The target was a bacterial ATP-grasp domain-containing protein.

Target sequence: MQEINILFSSVGRRVELVNAFREASRNLNIKSNLIGIDIDELAPALKFVDKAYKVPPIFSEDFIPRVIEICRIERVSLIIPTLDTELLKYSKNKELIKRVCGAKVMVSEEETISIIRDKIKTHNFLKEKEFDVPKLITDKDIDNKDYRFPLFIKPLDGSSSINNFKINSEKELDFFKTYVKNPIIQEFINGDEYCVDVFSDFDGNVITIVPKLRIAHRGGEITKAKVIKDSEIMMVGKRLVKTLKLVGESNFDCIRSGNTIKIIEINGRFAGGSPISFKAGANSPENLYKIFLGEKLRYNEKFKDGVIALRFDSAVFI

Starting minibinder sequence: SLEELEKEFKKASEIFIDKLTEFNERKERGDYTDEEEEEEKEEVRKLFQKVVELLEKIKKAQQ

Predicted complex (target, then binder):
């Protein structure tokens, strides 16, 4: 029986994700220790792993050395970065990590991460590759009043829907343009919002694509969702994975407005709502274990259509 | 040569890991003054930087 140990980096509140891997290893009868690391020793998911470590901040030059040490101690097979802000550091160091401690890092290449972590680079790349994206409103467009309300404004370097605003008037535009730091302004897209989970193997072969209609969210994280087998969104997802060379688990947000599908954002790690896809039958944790056992997976659409997820808060007491 | 660089990389990696493990064990025991801890941490950082530099040389030699 092969032992496959998993390290969740910056695991935070990702209790559902940790539990999904534990369930997958049990279902596949695989010996797997789950390790969690976080800067915050009170991160809830640390209570759900087999071994927990407090680590330096991601930006510290001591972070990667500490990760390498933990991976050697715990004989880690796979590192799963869970936080957007750490992806570039892991992508830059994944060969080093593999060479020094043997652990594989589930992260896309540095070029890919550099694009998807930058809202302007993402927009320009997707537009160049002929994906549909919201129109950017430049400073020149604003000076010339070459736009039409409603508009949407968000921080260039923000996340989790923080300081994102719909703009309905010139007065609101003037206010929010100064209120939002380093703003990006775009057309507002009225339509159905989706978070789409995508999973590929380490060679970039697409395995699953799961559109999730966003019914409700809190801080940008889905709280109520419905799995929808939308073939056009799934086709966009397959093309996106190939074009960006996404590896492992990623997700993208899009808005379906009539016949258009406009890509809003791409995230190179498990979505907060990714367990919804697992429960629907697109079980990325099981697929990862199977890949490590040497199984070659193929694209499939066997997940259940119409699954509704209703997420809620819980707590662990210590 | 590439073979020589690979040998140096392996040796440097082992030295780095051994030193880092020793450092963290002694830190957990409380063996260091603040000044001693910072000095040892900097030594570990230098060893890590050497590992990184050797990997970059290997990558260049493979081009």

All structures and outcomes here were computed, and none was measured in an experiment.

## Step 1: T21→I

We began on the binder's first helix with T21→I. The threonine had only grazed the target's E69.

The variant scored far above the starting design and became our reference, the design to beat. I21 rested against both E69 and I73 of the target. Nearby, the binder's E14 gained a salt bridge to the target's R72, and its I17 reached the target's I68. The larger, nonpolar side chain probably covered a patch that threonine had left exposed, formed by I73 and the carbon stem of E69.

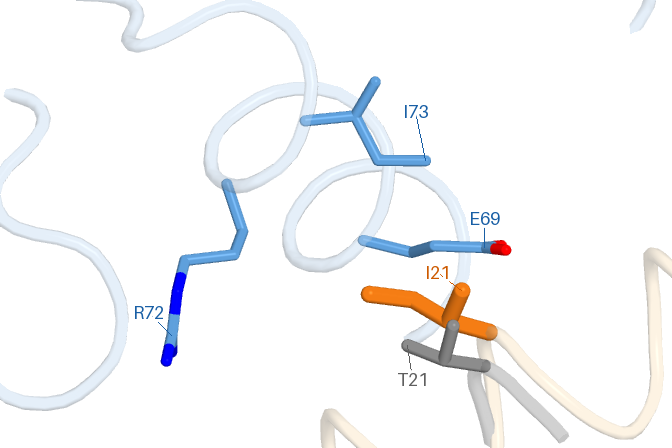
T21→I is shown beside the target's E69, R72 and I73, with the old side chain in gray, the new one in orange and target residues in blue. Dashes in these pictures mark polar contacts in a single prediction; the discussion ignores those that don't recur across predictions.

## Step 2: I21→E

Staying at that position, we had I21→E, which replaced the isoleucine lying against the target's E69 and I73.

This was predicted to be severely damaging, and I21 stayed. The variant could not be placed on the target with confidence, so there were no contacts to read. Glutamate would plausibly have put a negative charge next to E69 while giving I73 a poor partner.

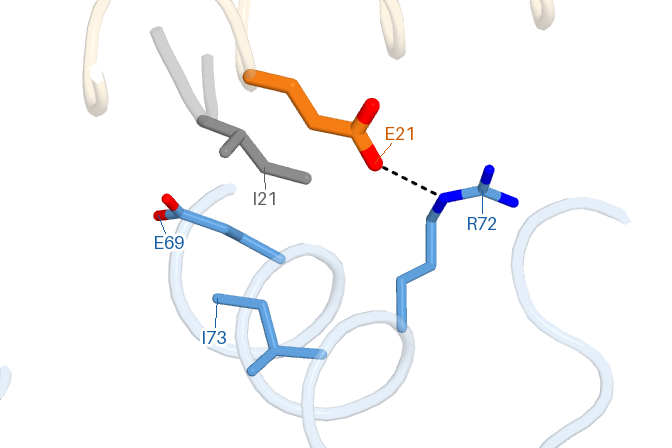
I21→E is shown with the target's E69, R72 and I73.

## Step 3: R29→N

Further along the binder's first helix came R29→N. The arginine had no lasting contact with the target.

The result was about level with the reference, so the change was not kept. Asparagine made no stable contact either. This position seemed to lie outside the interface, where one polar residue could stand in for another.

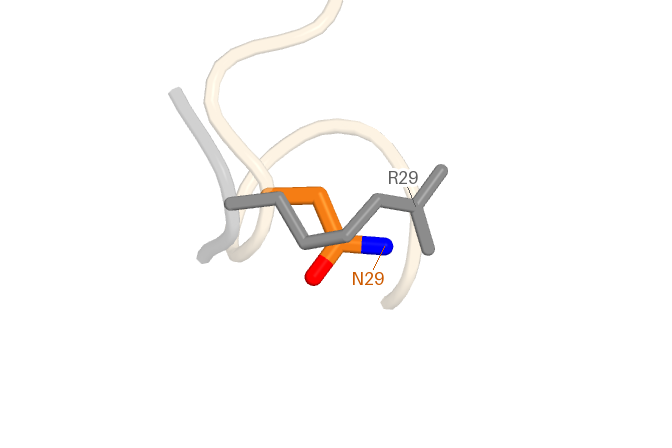
R29→N is shown alone, with no target residue near enough to be drawn.

## Step 4: R45→P

Now to the binder's second helix, and R45→P. This arginine lay along the target's E61 and formed salt bridges with both E61 and D62.

The variant fell far below the reference, and no reliable binding arrangement emerged. Two explanations suggested themselves. Proline removed the positive charge facing an acidic patch, and it also tends to break helices, because its backbone nitrogen cannot donate a hydrogen bond. This step could not separate the two effects.

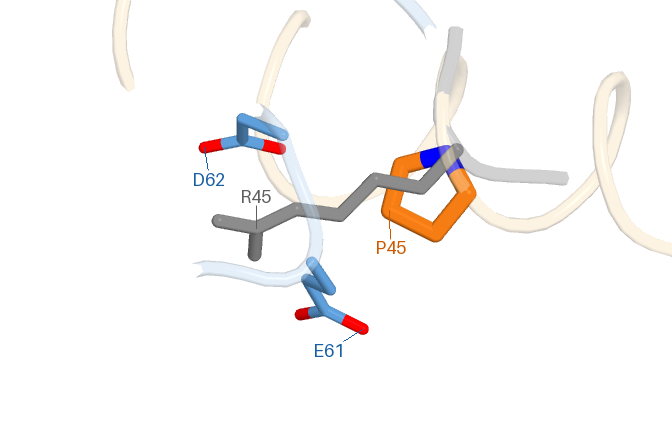
R45→P is shown with the target's E61 and D62, the variant having been laid onto the earlier design's pose.

## Step 5: L55→R

Also on the second helix, L55→R replaced a leucine that sat against the target's E95 and L96.

It scored below the reference, so leucine remained. Arginine kept both contacts and added a salt bridge to E95, while the binder's F9 picked up the target's L96. So why the loss? The new positive charge also sat close to the target's R99. That repulsion, perhaps with the cost of holding a charged group beside L96, may have outweighed the salt bridge.

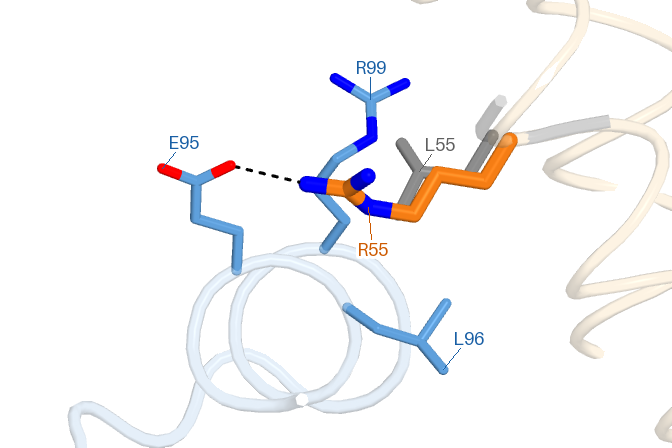
L55→R is shown with the target's E95, L96 and R99.

## Step 6: S13→K

Back on the first helix, S13→K exchanged a small serine, tucked against the target's V100, for a long, charged side chain.

The predicted damage was large, and the change was dropped. Lysine still touched V100 and formed a hydrogen bond to the backbone of the target's R99. Elsewhere, the binder's K59 settled against the target's E95, while its I17 lost the target's I68. Lysine may have been too bulky here, or unwelcome so near a positive residue, though the contacts alone did not explain so large a fall.

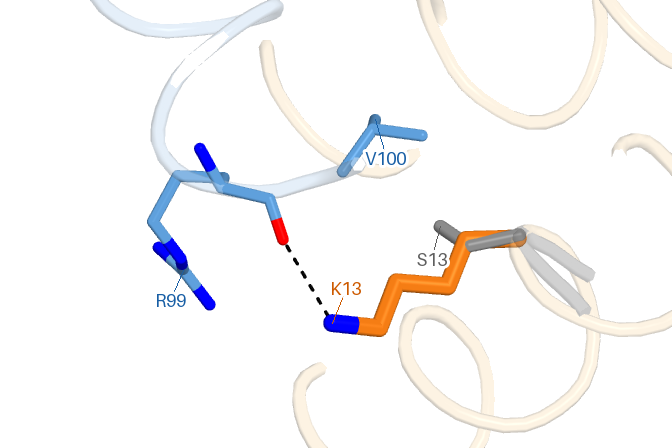
S13→K is shown with the target's R99 and V100.

## Step 7: E6→R

Near the start of the binder, E6→R reversed the charge of a glutamate that formed a salt bridge with the target's R99.

This variant scored far below the reference, and E6 was retained. The salt bridge was gone, and R6 now stood close to R99, positive against positive. Trading attraction for repulsion was the likely cause.

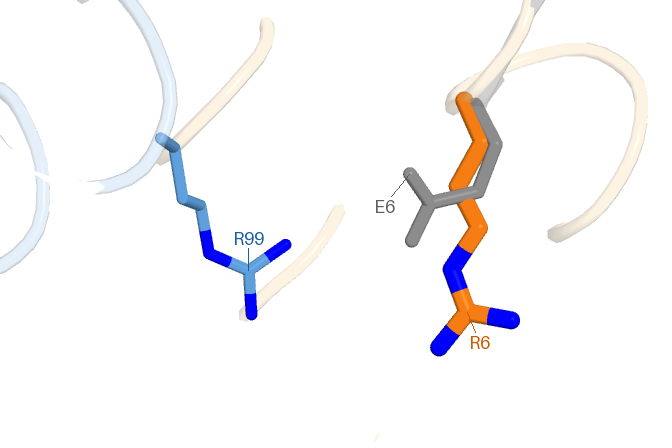
E6→R is shown with the target's R99.

## Step 8: I21→G

With I21→G, we removed the binder side chain that covered the target's E69 and I73.

The change was predicted to be very damaging and was set aside. Glycine hardly reached E69 and missed I73. The binder also lost its salt bridges from E14 to the target's R72 and from K41 to the target's D62, along with the contact between I17 and the target's I68. Losing the nonpolar bulk probably loosened the wider interface, and glycine's flexibility may have weakened the helix too.

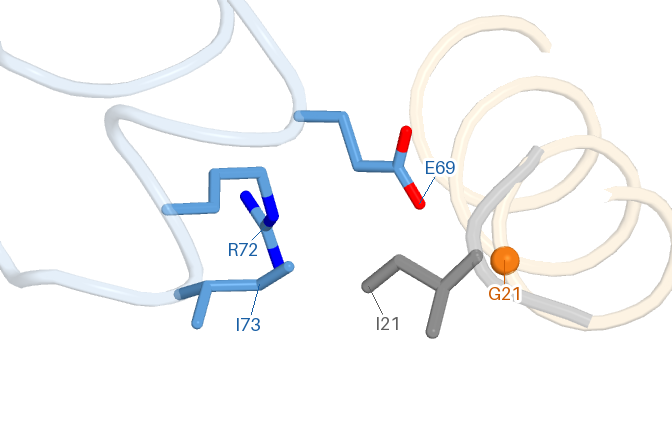
I21→G is shown with the target's E69, R72 and I73.

## Step 9: I21→R

Next, I21→R put a positive charge in place of the isoleucine that contacted the target's E69 and I73.

The variant landed far below the reference, leaving I21 in place. Arginine merely brushed E69 and formed no salt bridge with it. The binder's K59 gained contact with the target's E95, but its I17 lost I68 and its K41 lost the bridge to D62. Taken together, threonine, glutamate, glycine and arginine suggested that position 21 needed nonpolar bulk that reached I73, and that neither charge could substitute.

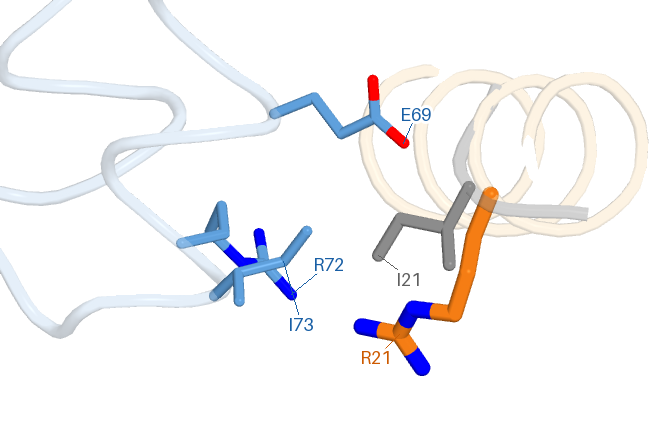
I21→R is shown with the target's E69, R72 and I73.

## Step 10: K59→Y

Toward the end of the binder's second helix, K59→Y replaced a lysine that made only glancing contact with the target's E95.

Tyrosine scored below the reference and was not adopted. It touched E95 just as lightly, so the contacts offered little explanation. Possibly the lysine's charge had been useful near that glutamate even without close contact.

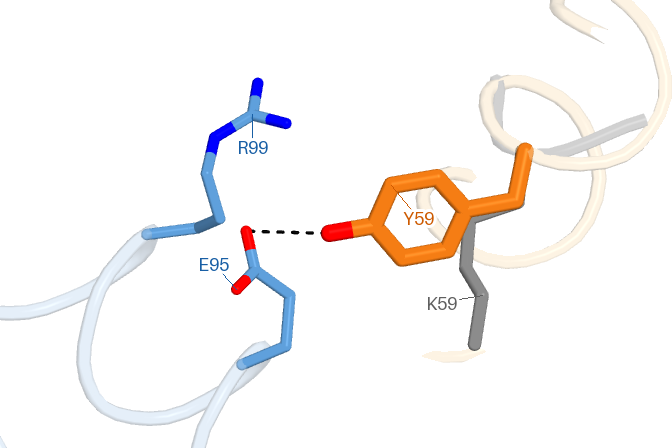
K59→Y is shown with the target's E95 and R99.

## Step 11: N24→H

On the binder's first helix, N24→H changed an asparagine that leaned on the target's E69 and formed a hydrogen bond with it.

This was predicted to be advantageous, and the new reference carried both I21 and H24. Histidine preserved the contact and the hydrogen bond with E69 while also reaching the target's R66. Its ring apparently supplied extra contact surface without giving up the polar interaction.

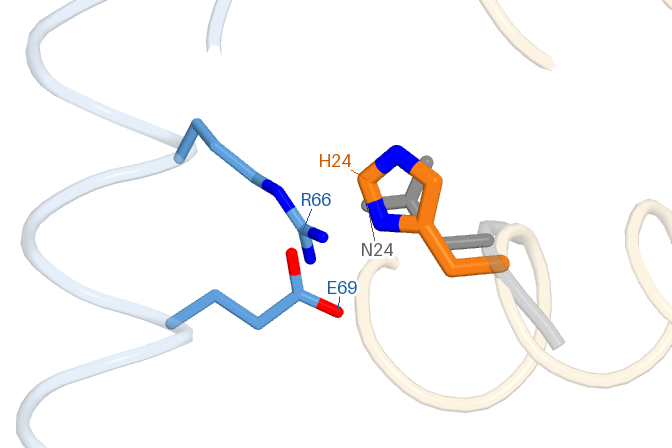
N24→H is shown with the target's R66 and E69.

## Step 12: I17→L

Then came I17→L, at a binder position nestled among the target's I68, R72 and V100.

The swap was predicted to be tolerated, with essentially no gain or loss, so the reference kept I17. Leucine touched the same target residues. The site seemed to accept either shape of a medium-sized hydrophobic side chain.

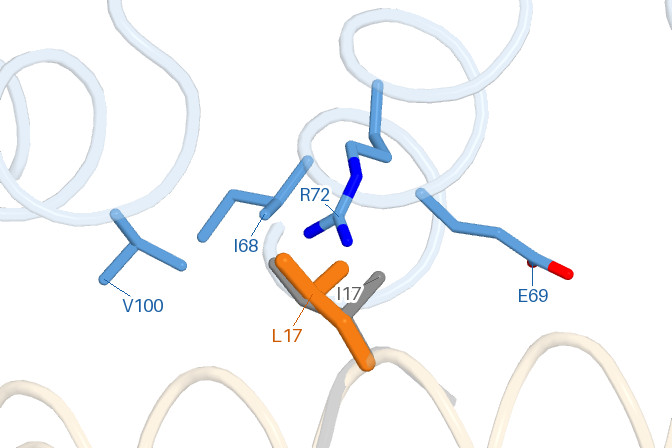
I17→L is shown with the target's I68, E69, R72 and V100.

## Step 13: I17→D

At the same position, I17→D put a short acidic side chain where isoleucine had met the target's I68, R72 and V100.

Aspartate scored far below the reference and was discarded. The prediction gave no trustworthy placement of the binder. Although R72 offered a possible charge partner, burying a carboxylate beside I68 and V100 was probably too costly. Alongside the leucine result, this pointed to a need for nonpolar character at position 17.

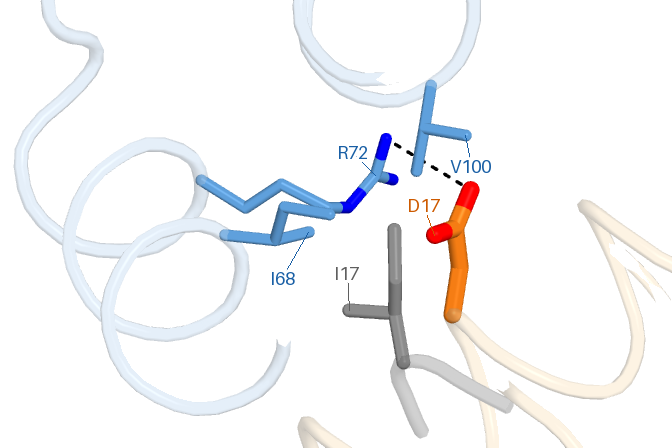
I17→D is shown with the target's I68, R72 and V100.

## Step 14: E6→R

The change E6→R came up again, this time in the reference containing H24. The binder's E6 was still paired with the target's R99 in a salt bridge.

Once more the change was predicted to be highly damaging, and glutamate stayed. R6 again brought its positive charge close to R99. Seeing this in both backgrounds supported the inference that charge pairing mattered here.

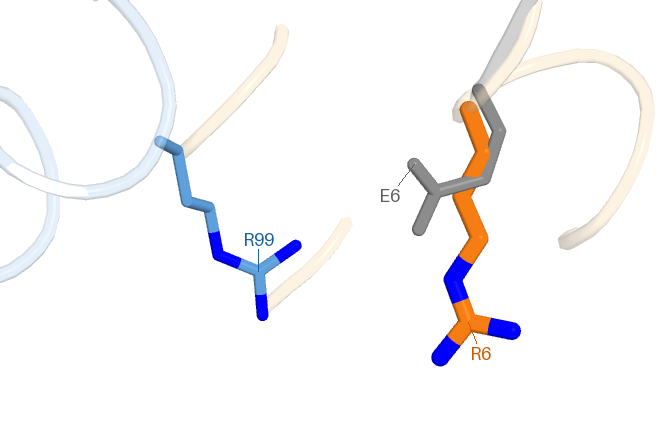
E6→R is shown with the target's R99.

## Step 15: K41→R

On the binder's second helix, K41→R kept the positive charge of a lysine that formed a salt bridge with the target's D62.

The variant scored about even with the reference and was not carried forward. Arginine only skimmed D62, without the salt bridge. That bridge may have contributed little, perhaps because the binder's R45 already engaged D62, or a nearby positive charge may have been enough.

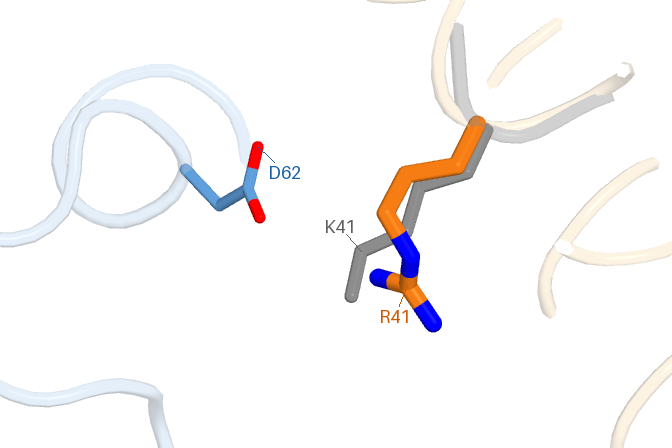
K41→R is shown with the target's D62.

## Step 16: L20→I

Returning to the binder's first helix, L20→I altered the branching of a side chain that lay against the target's P65 and E69.

Isoleucine scored above the reference and was kept. It contacted the same target residues, while the binder's I17 lost its contact with the target's I68. The contacts did not explain the gain, although branching nearer the backbone may have given a closer fit.

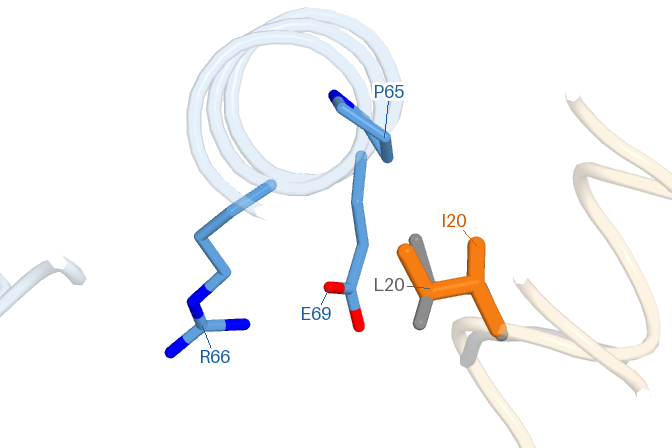
L20→I is shown with the target's P65, R66 and E69.

## What the predictions favored

The best design combined T21→I, N24→H and L20→I. It scored far above the starting design, and its interface was predicted with confidence.

Final sequence: SLEELEKEFKKASEIFIDKIIEFHERKERGDYTDEEEEEEKEEVRKLFQKVVELLEKIKKAQQ

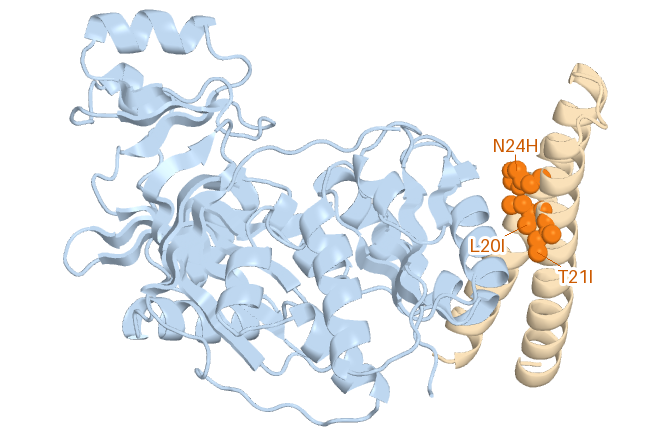
The whole final complex is shown with the target in pale blue, the binder in pale orange and the side chains that differ from the start as orange spheres.

So what did this target want? The predictions favored a hydrophobic strip along the binder's first helix: isoleucine or leucine at 17 against the target's R72 and V100, isoleucine at 20 against P65 and E69, and isoleucine at 21 against E69 and I73. Beside that strip, they preferred histidine at 24, which hydrogen-bonded to E69 and reached R66, and the small S13 against V100. On the second helix, leucine suited position 55, next to the target's E95 and L96. The binder's F9, F16 and F48 also lined the modelled interface, but were never varied.

Around this core, the predictions favored complementary charges: the binder's E6 facing the target's R99, R45 facing E61 and D62, and K59 bridging to E95 in the final model. Lysine and arginine served about equally at 41, near D62. The binder's E14 paired with the target's R72, though its contribution went untested.

The changes to avoid, by these predictions, were charged residues in place of I17 or I21, glycine at 21, proline at 45, tyrosine at 59, and positive side chains at 6, 13 or 55, all near the target's R99.